The starting design was a nanobody modelled against a DUF1922 domain-containing protein from Methanomicrobiaceae.

Target: MYRVIRCPGCQTFTYVDPYQHWKLCHICGEVIDASRAPVYLEVLNHRDADDLICRLESFLNDVGREDLDEDEKSKLRSEYTRWVRSRMT

Starting nanobody: QVQLVETGGGLVQPGGSLKLSCAASGSDISLMTLGWYRQAPGKQRELVATMLLGITINSEDSVKGRFTISRDNAKNTVYLQMNSLKPEDTAVYYCNAKDSAYGRLDYWGQGTQVTVSS

This is the structural model for those sequences.
């Protein structure tokens, strides 16, 4: 599973593949410890990661918010899983 | 090319309820950011409610606890349930769908009039 995360330095959304231990933030240059980064959302592939990051950034910008709360994140994870399962049927 | 068609507007008494529907055709809206906006005469268009992957956000000041956005993916349709309507809610209501990371596409319906008066 690919893991969507936020950079602890600048809070930009990014992702790591299942094998990455470290990621250099493309915005602020912080070296992110992928093994300790809180997981925002697990996704099947890098296409889903790119797509959902863009949609999340656009959504948060449109509503004037910097982040989702924990209940909203939990809902996001559940809805992504449901959406994936609907494609497999 | 997505087309959005709003229905369910009309005249209603204060305290009443309406449910607006926005039927989408041309593409599946499941991953789109869906929204309802309204514009009263002489005012700027304002966000009423929006959703992405089941996450819903309402304007707290103007629609606090009275309006609920929802969707039915099987019908490719988004809804706005409006309860406890007030004269201040009188406006044209617009459905919006935003698609894609790659050249953000905004789709708008033509709007449906909601009028709340005695």
């Amino acid at each position: 599973m690919y893991r969507v995360i936020r950079c602890p330095g600048c809070q930009t959304f990014t992702y790591v593949d299942p094998y990455q231990h470290w990621k250099l933030c493309h915005i602020c240059g912080e070296v992110i410890d992928a093994s300790r980064a809180p997981v925002y959302l697990e996704v099947l592939n890098h296409r889903d990661a790119d797509d959902l990051i863009c949609r999340l950034e656009s959504f948060l910008n449109d509503v004037g918010r910097e982040d989702l709360d924990e209940d909203e994140k939990s809902k996001l994870r559940s809805e992504y899983t449901r959406w994936v399962r609907s494609r497999m049927t | 090319q997505v087309q959005l068609v709003e229905t369910g507007g009309g005249l209603v008494q204060p305290g009443g309820s309406l449910k607006l529907s926005c039927a989408a055709s041309g593409s599946d809206i499941s991953l789109m950011t869906l929204g309802w906006y309204r514009q009263a005469p002489g005012k700027q268009r304002e966000l009423v409610a929006t959703m992405l992957l089941g996450i819903t956000i309402n304007s707290e000041d103007s629609v606090k606890g009275r309006f609920t956005i929802s969707r039915d993916n099987a019908k490719n349709t988004v809804y706005l349930q409006m309860n406890s309507l007030k004269p201040e809610d009188t406006a044209v209501y617009y459905c919006n769908a935003k698609d894609s990371a790659y050249g953000r596409l905004d789709y708008w319906g033509q709007g449906t009039q909601v009028t709340v008066s005695s």

Residues are numbered sequentially along each chain, without an antibody numbering scheme. All structures and outcomes here were computed, and none reflects a measured affinity.

The nanobody sat against a largely helical surface. In CDR1, L31 lay against target R55 and W83 and hydrogen-bonded to R55 through its backbone. CDR2 laid L52, L53, I55 and I57 across a hydrophobic patch around target F59 and L76. CDR3 supplied salt bridges, from D99 to target R55 and from K98 and R104 to target D62. This was the first working design, the standing best against which mutants were compared.

## Mutant 1

L53I with I57T, both in CDR2, ranked far lower. Binder L53 had rested on target L76, and I57 on target F59, V63 and R65. The mutations moved a branch point toward the backbone and shortened a hydrophobic side chain. Either might have spoiled the fit, but no reliable pose emerged to show how.

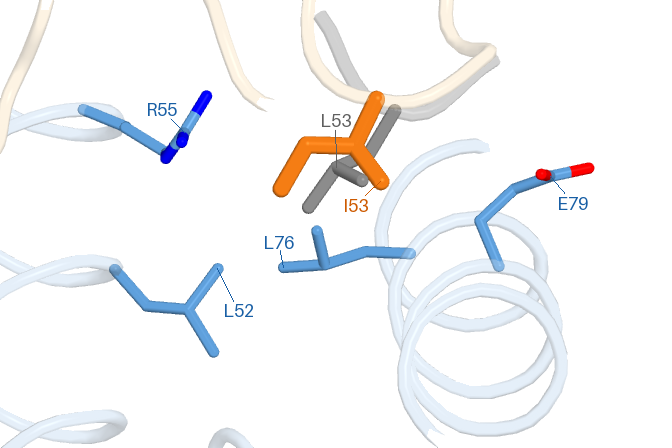
L53I near target L52, R55, L76 and E79, with the old side chain gray, the new one orange and target residues blue. Dashes in these pictures mark polar contacts in a single prediction; the text goes by what most predictions agree on, which may be fewer bonds.

## Mutant 2

I55L with T56I left predicted affinity essentially unchanged, and neither was kept. Binder L55 retained target F59, L68 and E72 while exchanging L76 for K75. Binder position 56 had no persistent contact before or after. Nearby contacts came and went, suggesting that the patch could accommodate either isomer at 55.

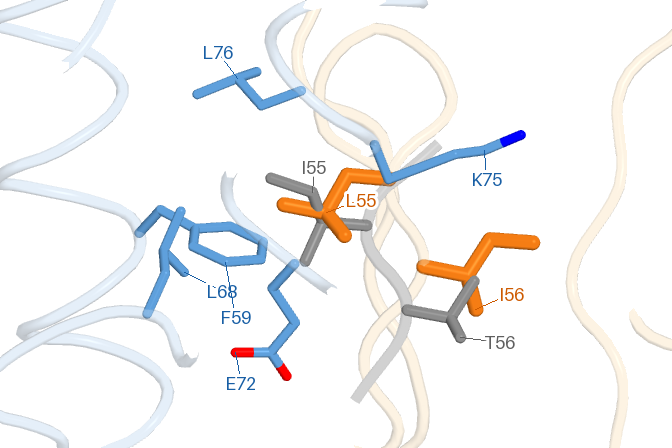
I55L and T56I with target F59, L68, E72, K75 and L76.

## Mutant 3

The pair L31D and A101M was inferior by the score. Binder A101, in CDR3, had only grazed target D51 and C54, whereas L31 had lain against target R55 and W83. Putting a charge in place of that nonpolar packing was a plausible cost, though the pose was too uncertain to confirm it.

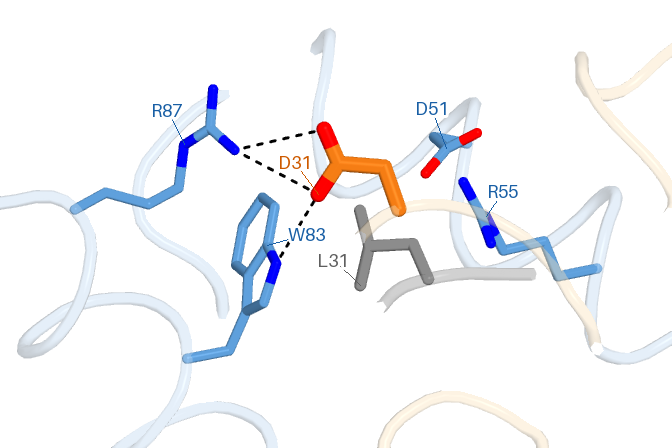
L31D beside target D51, R55, W83 and R87.

## Mutant 4

Combining L53N, I55M and R104Q brought a large predicted loss, and no dependable pose. Asparagine put a polar amide where leucine had met target L76, and methionine made binder position 55 more flexible. Glutamine could not reproduce the salt bridge from R104 to target D62. These possible costs could not be separated.

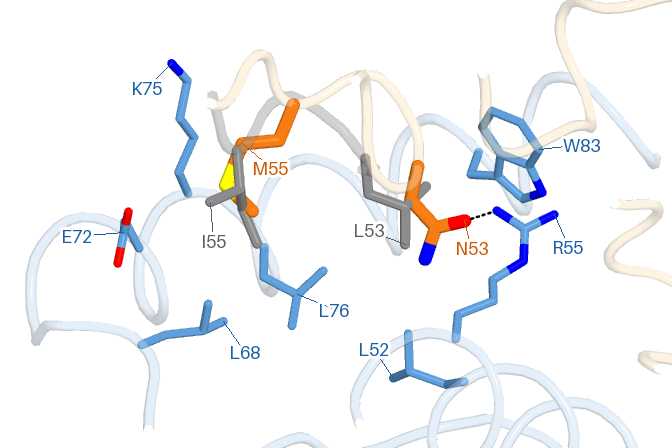
I55M and L53N among target L52, R55, L68, E72, K75, L76 and W83.

## Mutant 5

With T33Q and D99F, predicted affinity decreased. In CDR1, Q33 kept threonine's contact with target F59 and added hydrogen bonds to target S58 and D62. However, F99 offered target R55 only a backbone hydrogen bond in place of a salt bridge, and binder L31 stopped packing against that arginine. The new bonds apparently did not compensate.

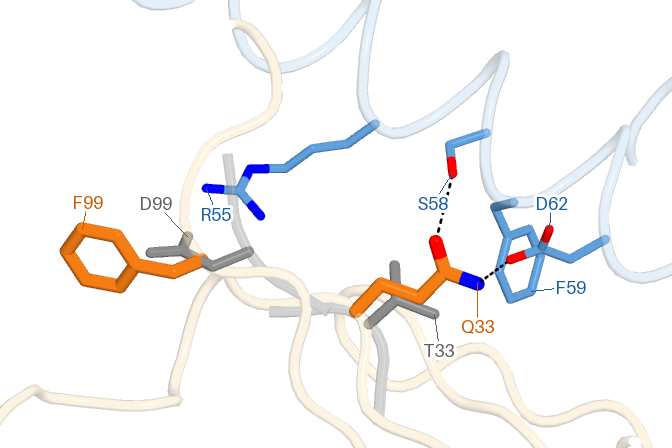
T33Q and D99F with target R55, S58, F59 and D62.

## Mutant 6

M51L, L52M and K98I together were expected to reduce affinity. Binder position 51 had little contact either way, and M52 kept leucine's partners, target R55, L56 and F59. I98 forfeited the salt bridge to target D62. Binder D99 and L31 also loosened their hold on target R55, so weakened charge pairing may have contributed.

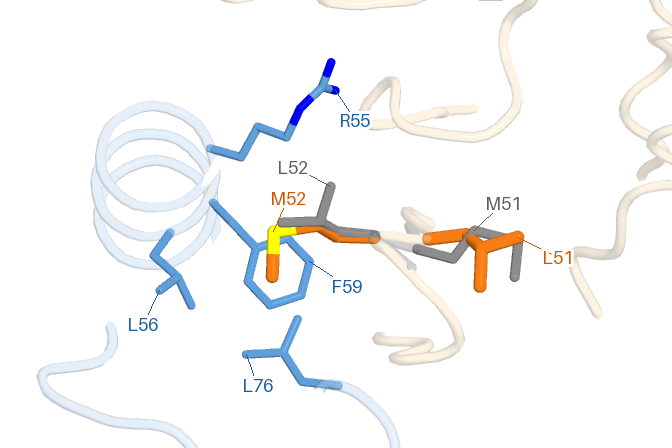
L52M and M51L near target R55, L56, F59 and L76.

## Mutant 7

S30D with A101K ranked higher and became the working design. Binder S30 had merely brushed target W83, whereas D30 packed against it. K101 reached target D51, which alanine had scarcely touched. Lysine suited that acidic neighbour in principle, although no salt bridge was seen. Closer contact at either position could explain the predicted gain.

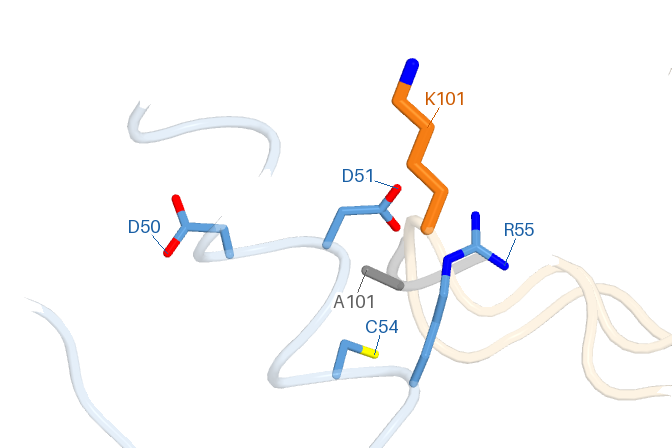
A101K beside target D50, D51, C54 and R55.

## Mutant 8

Predicted affinity fell sharply with L52Y and L53I, and the complex could not be placed reliably. Binder L52 had occupied a site formed by target R55, L56 and F59, while L53 touched target L76 and E79. Tyrosine's hydroxyl may have been hard to bury, but L53I had also accompanied the large drop in mutant 1, so tyrosine's role remained open.

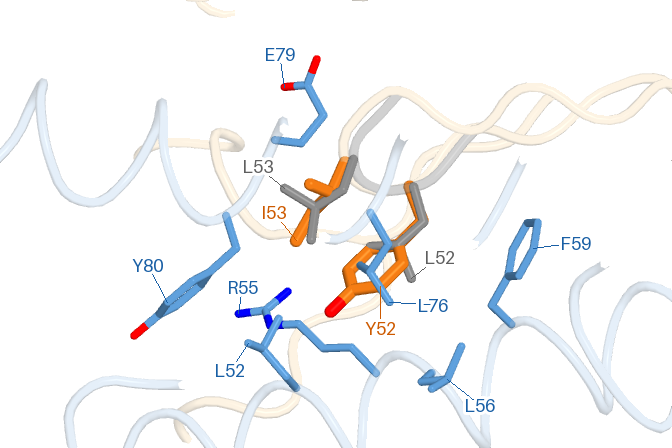
L52Y and L53I among target L52, R55, L56, F59, L76, E79 and Y80.

## Mutant 9

D28E with L31F, both in CDR1, gave a predicted loss. E28 lacked the salt bridge that aspartate had made to target R87. F31 reached target L52 and Y80 and kept W83, but gave up both the packing and the backbone bond to target R55. Binder D30 and K101 lost contacts too, suggesting that the interface had reseated around the larger ring.

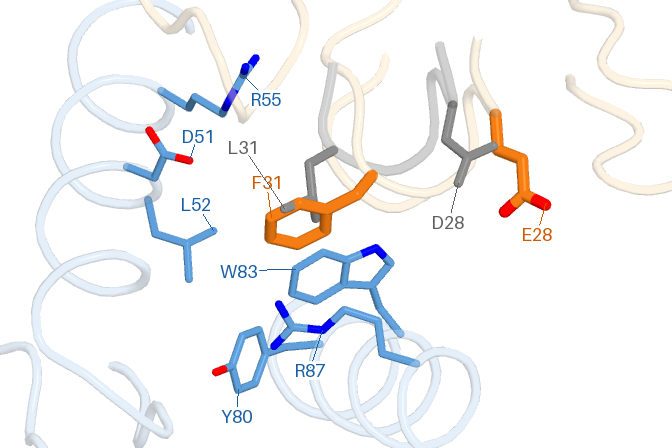
L31F and D28E with target D51, L52, R55, Y80, W83 and R87.

## Mutant 10

The mutant carrying L31Y and L52T was far inferior by the score. Y31 preserved leucine's contacts, but the smaller, polar T52 held only target F59, losing R55 and L56. The pose shifted, and binder D30 left target W83. An underfilled site at binder position 52 was a likely cause, though tyrosine's bulk may have contributed.

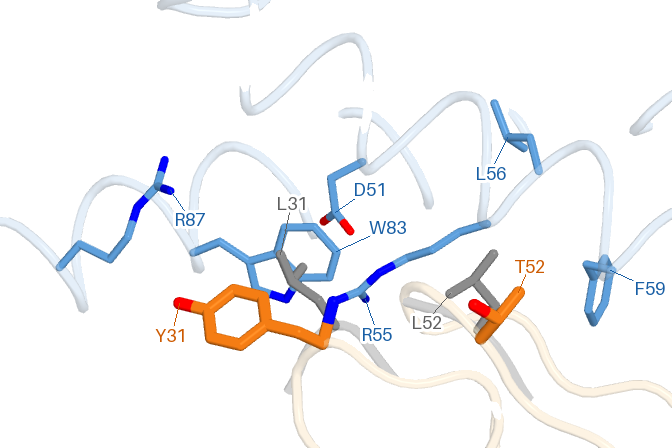
L31Y and L52T near target D51, R55, L56, F59, W83 and R87.

## Mutant 11

D30N, L31V and S100G ranked much lower. N30 only skimmed target W83, and the shorter V31 kept its backbone bond to target R55 but no longer packed against it. G100, in CDR3, lost serine's packing on target C54 and R55. The salt bridge from binder D99 also disappeared, so the predicted loss plausibly reflected a general retreat from that arginine.

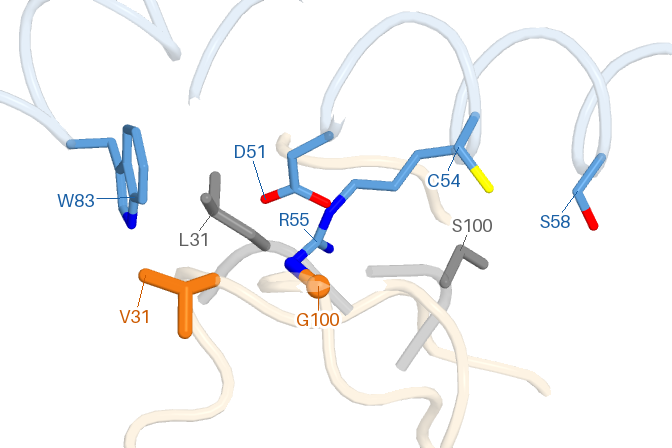
L31V and S100G with target D51, C54, R55, S58 and W83.

## Mutant 12

L31M with S100H scored about level, and the working design stayed. M31 reproduced leucine's contacts with target R55 and W83, as a flexible nonpolar chain of similar size might, and H100 kept target C54 and R55. Binder D30 traded target W83 for a salt bridge to target R82, and binder R71 paired with target E79, without net predicted benefit.

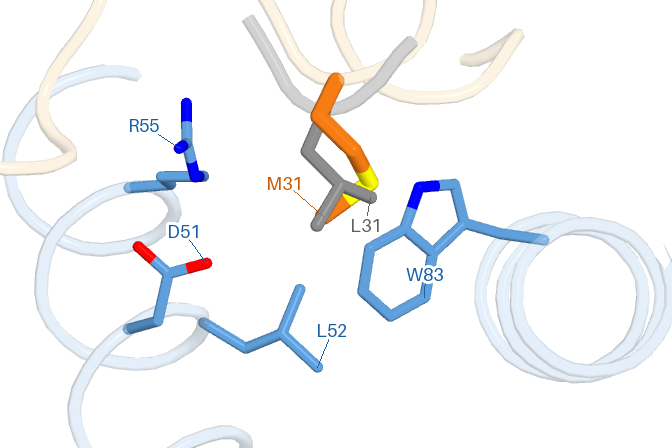
L31M beside target D51, L52, R55 and W83.

## Mutant 13

L53N with I55E was expected to reduce affinity greatly, and yielded no trustworthy pose. Both mutations removed hydrophobic side chains from target L76. Glutamate would also have brought a negative charge toward target F59, L68 and the acidic E72, so burial of polar groups and repulsion were reasonable suspects.

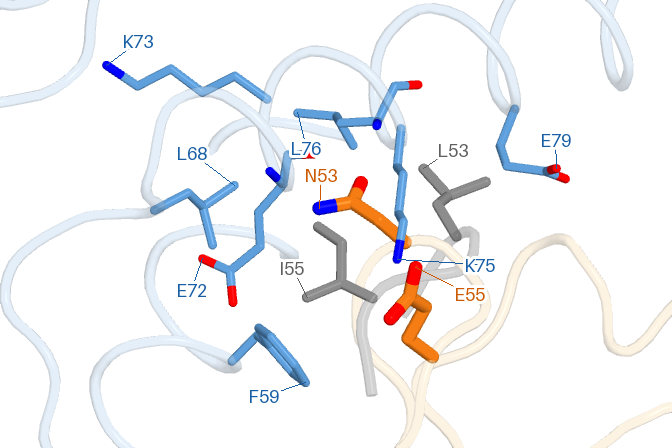
L53N and I55E, overlaid on the earlier design's pose, with target F59, L68, E72, K73, K75, L76 and E79.

## Mutant 14

D28L with L31F ranked lower. This time F31 kept target R55 and W83 and added target D51 and L52, while L28 could not form the salt bridge to target R87. As in mutant 9, that bridge vanished alongside the arrival of phenylalanine, leaving their effects entangled.

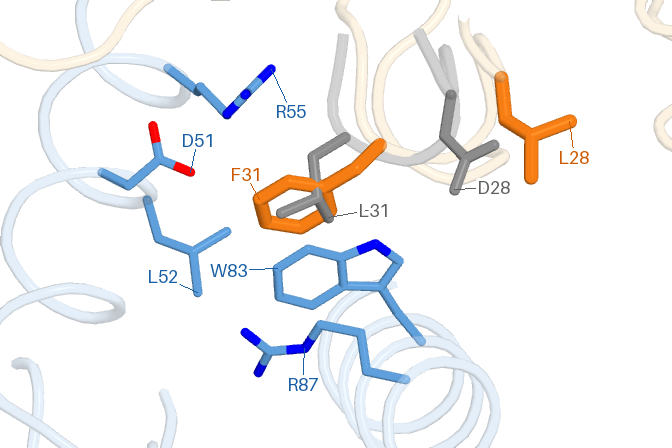
L31F and D28L near target D51, L52, R55, W83 and R87.

## Mutant 15

With D28E and I57S, predicted affinity increased, and both mutations entered the working design. E28 here maintained the salt bridge to target R87, so glutamate alone probably did not explain mutant 9. S57 retained target V63 but gave up F59 and R65, and binder S100 stopped packing against target R55. The contacts did not explain the predicted gain.

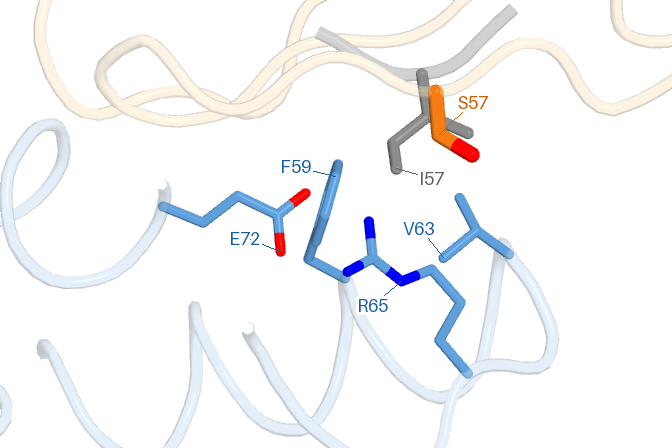
I57S with target F59, V63, R65 and E72.

## Mutant 16

E28D, L52F and K101A were superior by the score, and all were carried forward. F52 kept target R55, L56 and F59 and extended to L76, consistent with a larger nonpolar side chain filling the site better, although binder I55 lost target L68. The other two mutations restored starting residues. D28 kept the bridge to target R87 and added a hydrogen bond to target W83. A101 packed against target R55, where lysine had by then made only glancing contact. The predicted gain belonged to the combination.

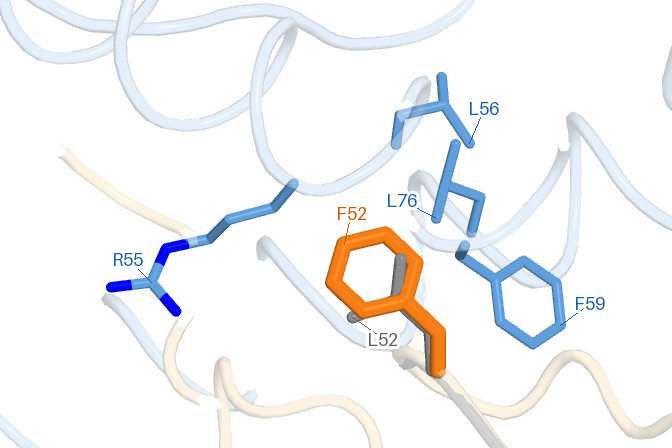
L52F against target R55, L56, F59 and L76.

## The resulting design

Mutant 16 was the best overall, ranking far above the start with a confidently modelled interface. Its net mutations were S30D, L52F and I57S.

Final nanobody: QVQLVETGGGLVQPGGSLKLSCAASGSDIDLMTLGWYRQAPGKQRELVATMFLGITSNSEDSVKGRFTISRDNAKNTVYLQMNSLKPEDTAVYYCNAKDSAYGRLDYWGQGTQVTVSS

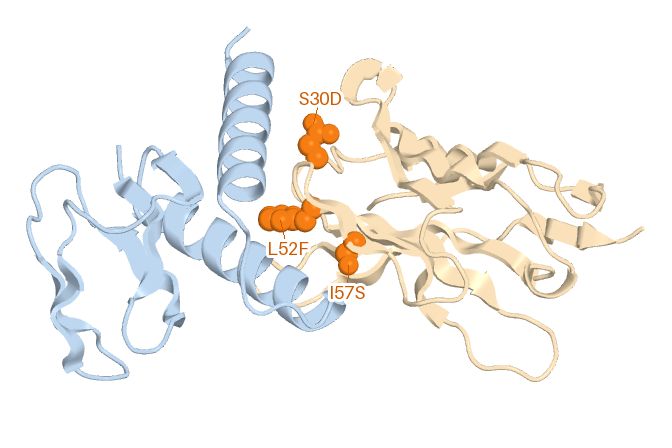
The final complex, with the target pale blue, the binder pale orange and side chains that differ from the start as orange spheres.

## What the target wants

The predictions favored a hydrophobic CDR2 over target L56, F59 and L76: phenylalanine at binder position 52, leucine at 53, and isoleucine or leucine at 55. A small serine sufficed at 57. Around target R55, W83 and R87, they favored leucine or methionine at binder position 31, an acidic residue at 28, and aspartate at 30 and 99. Binder position 101 did not need a charge.

No mutation was tested alone, so the warnings are inferences. Every mutant that replaced binder L53 ranked far lower, as did those with threonine or tyrosine at 52 or glutamate at 55. Aromatic, acidic or shorter residues at 31 accompanied predicted losses, as did losing a salt bridge to target R55, D62 or R87 in the mutants that ranked lower. Extra polar bonds elsewhere did not ensure a predicted gain, and close packing on the hydrophobic patch and around target R55 appeared the safer priority.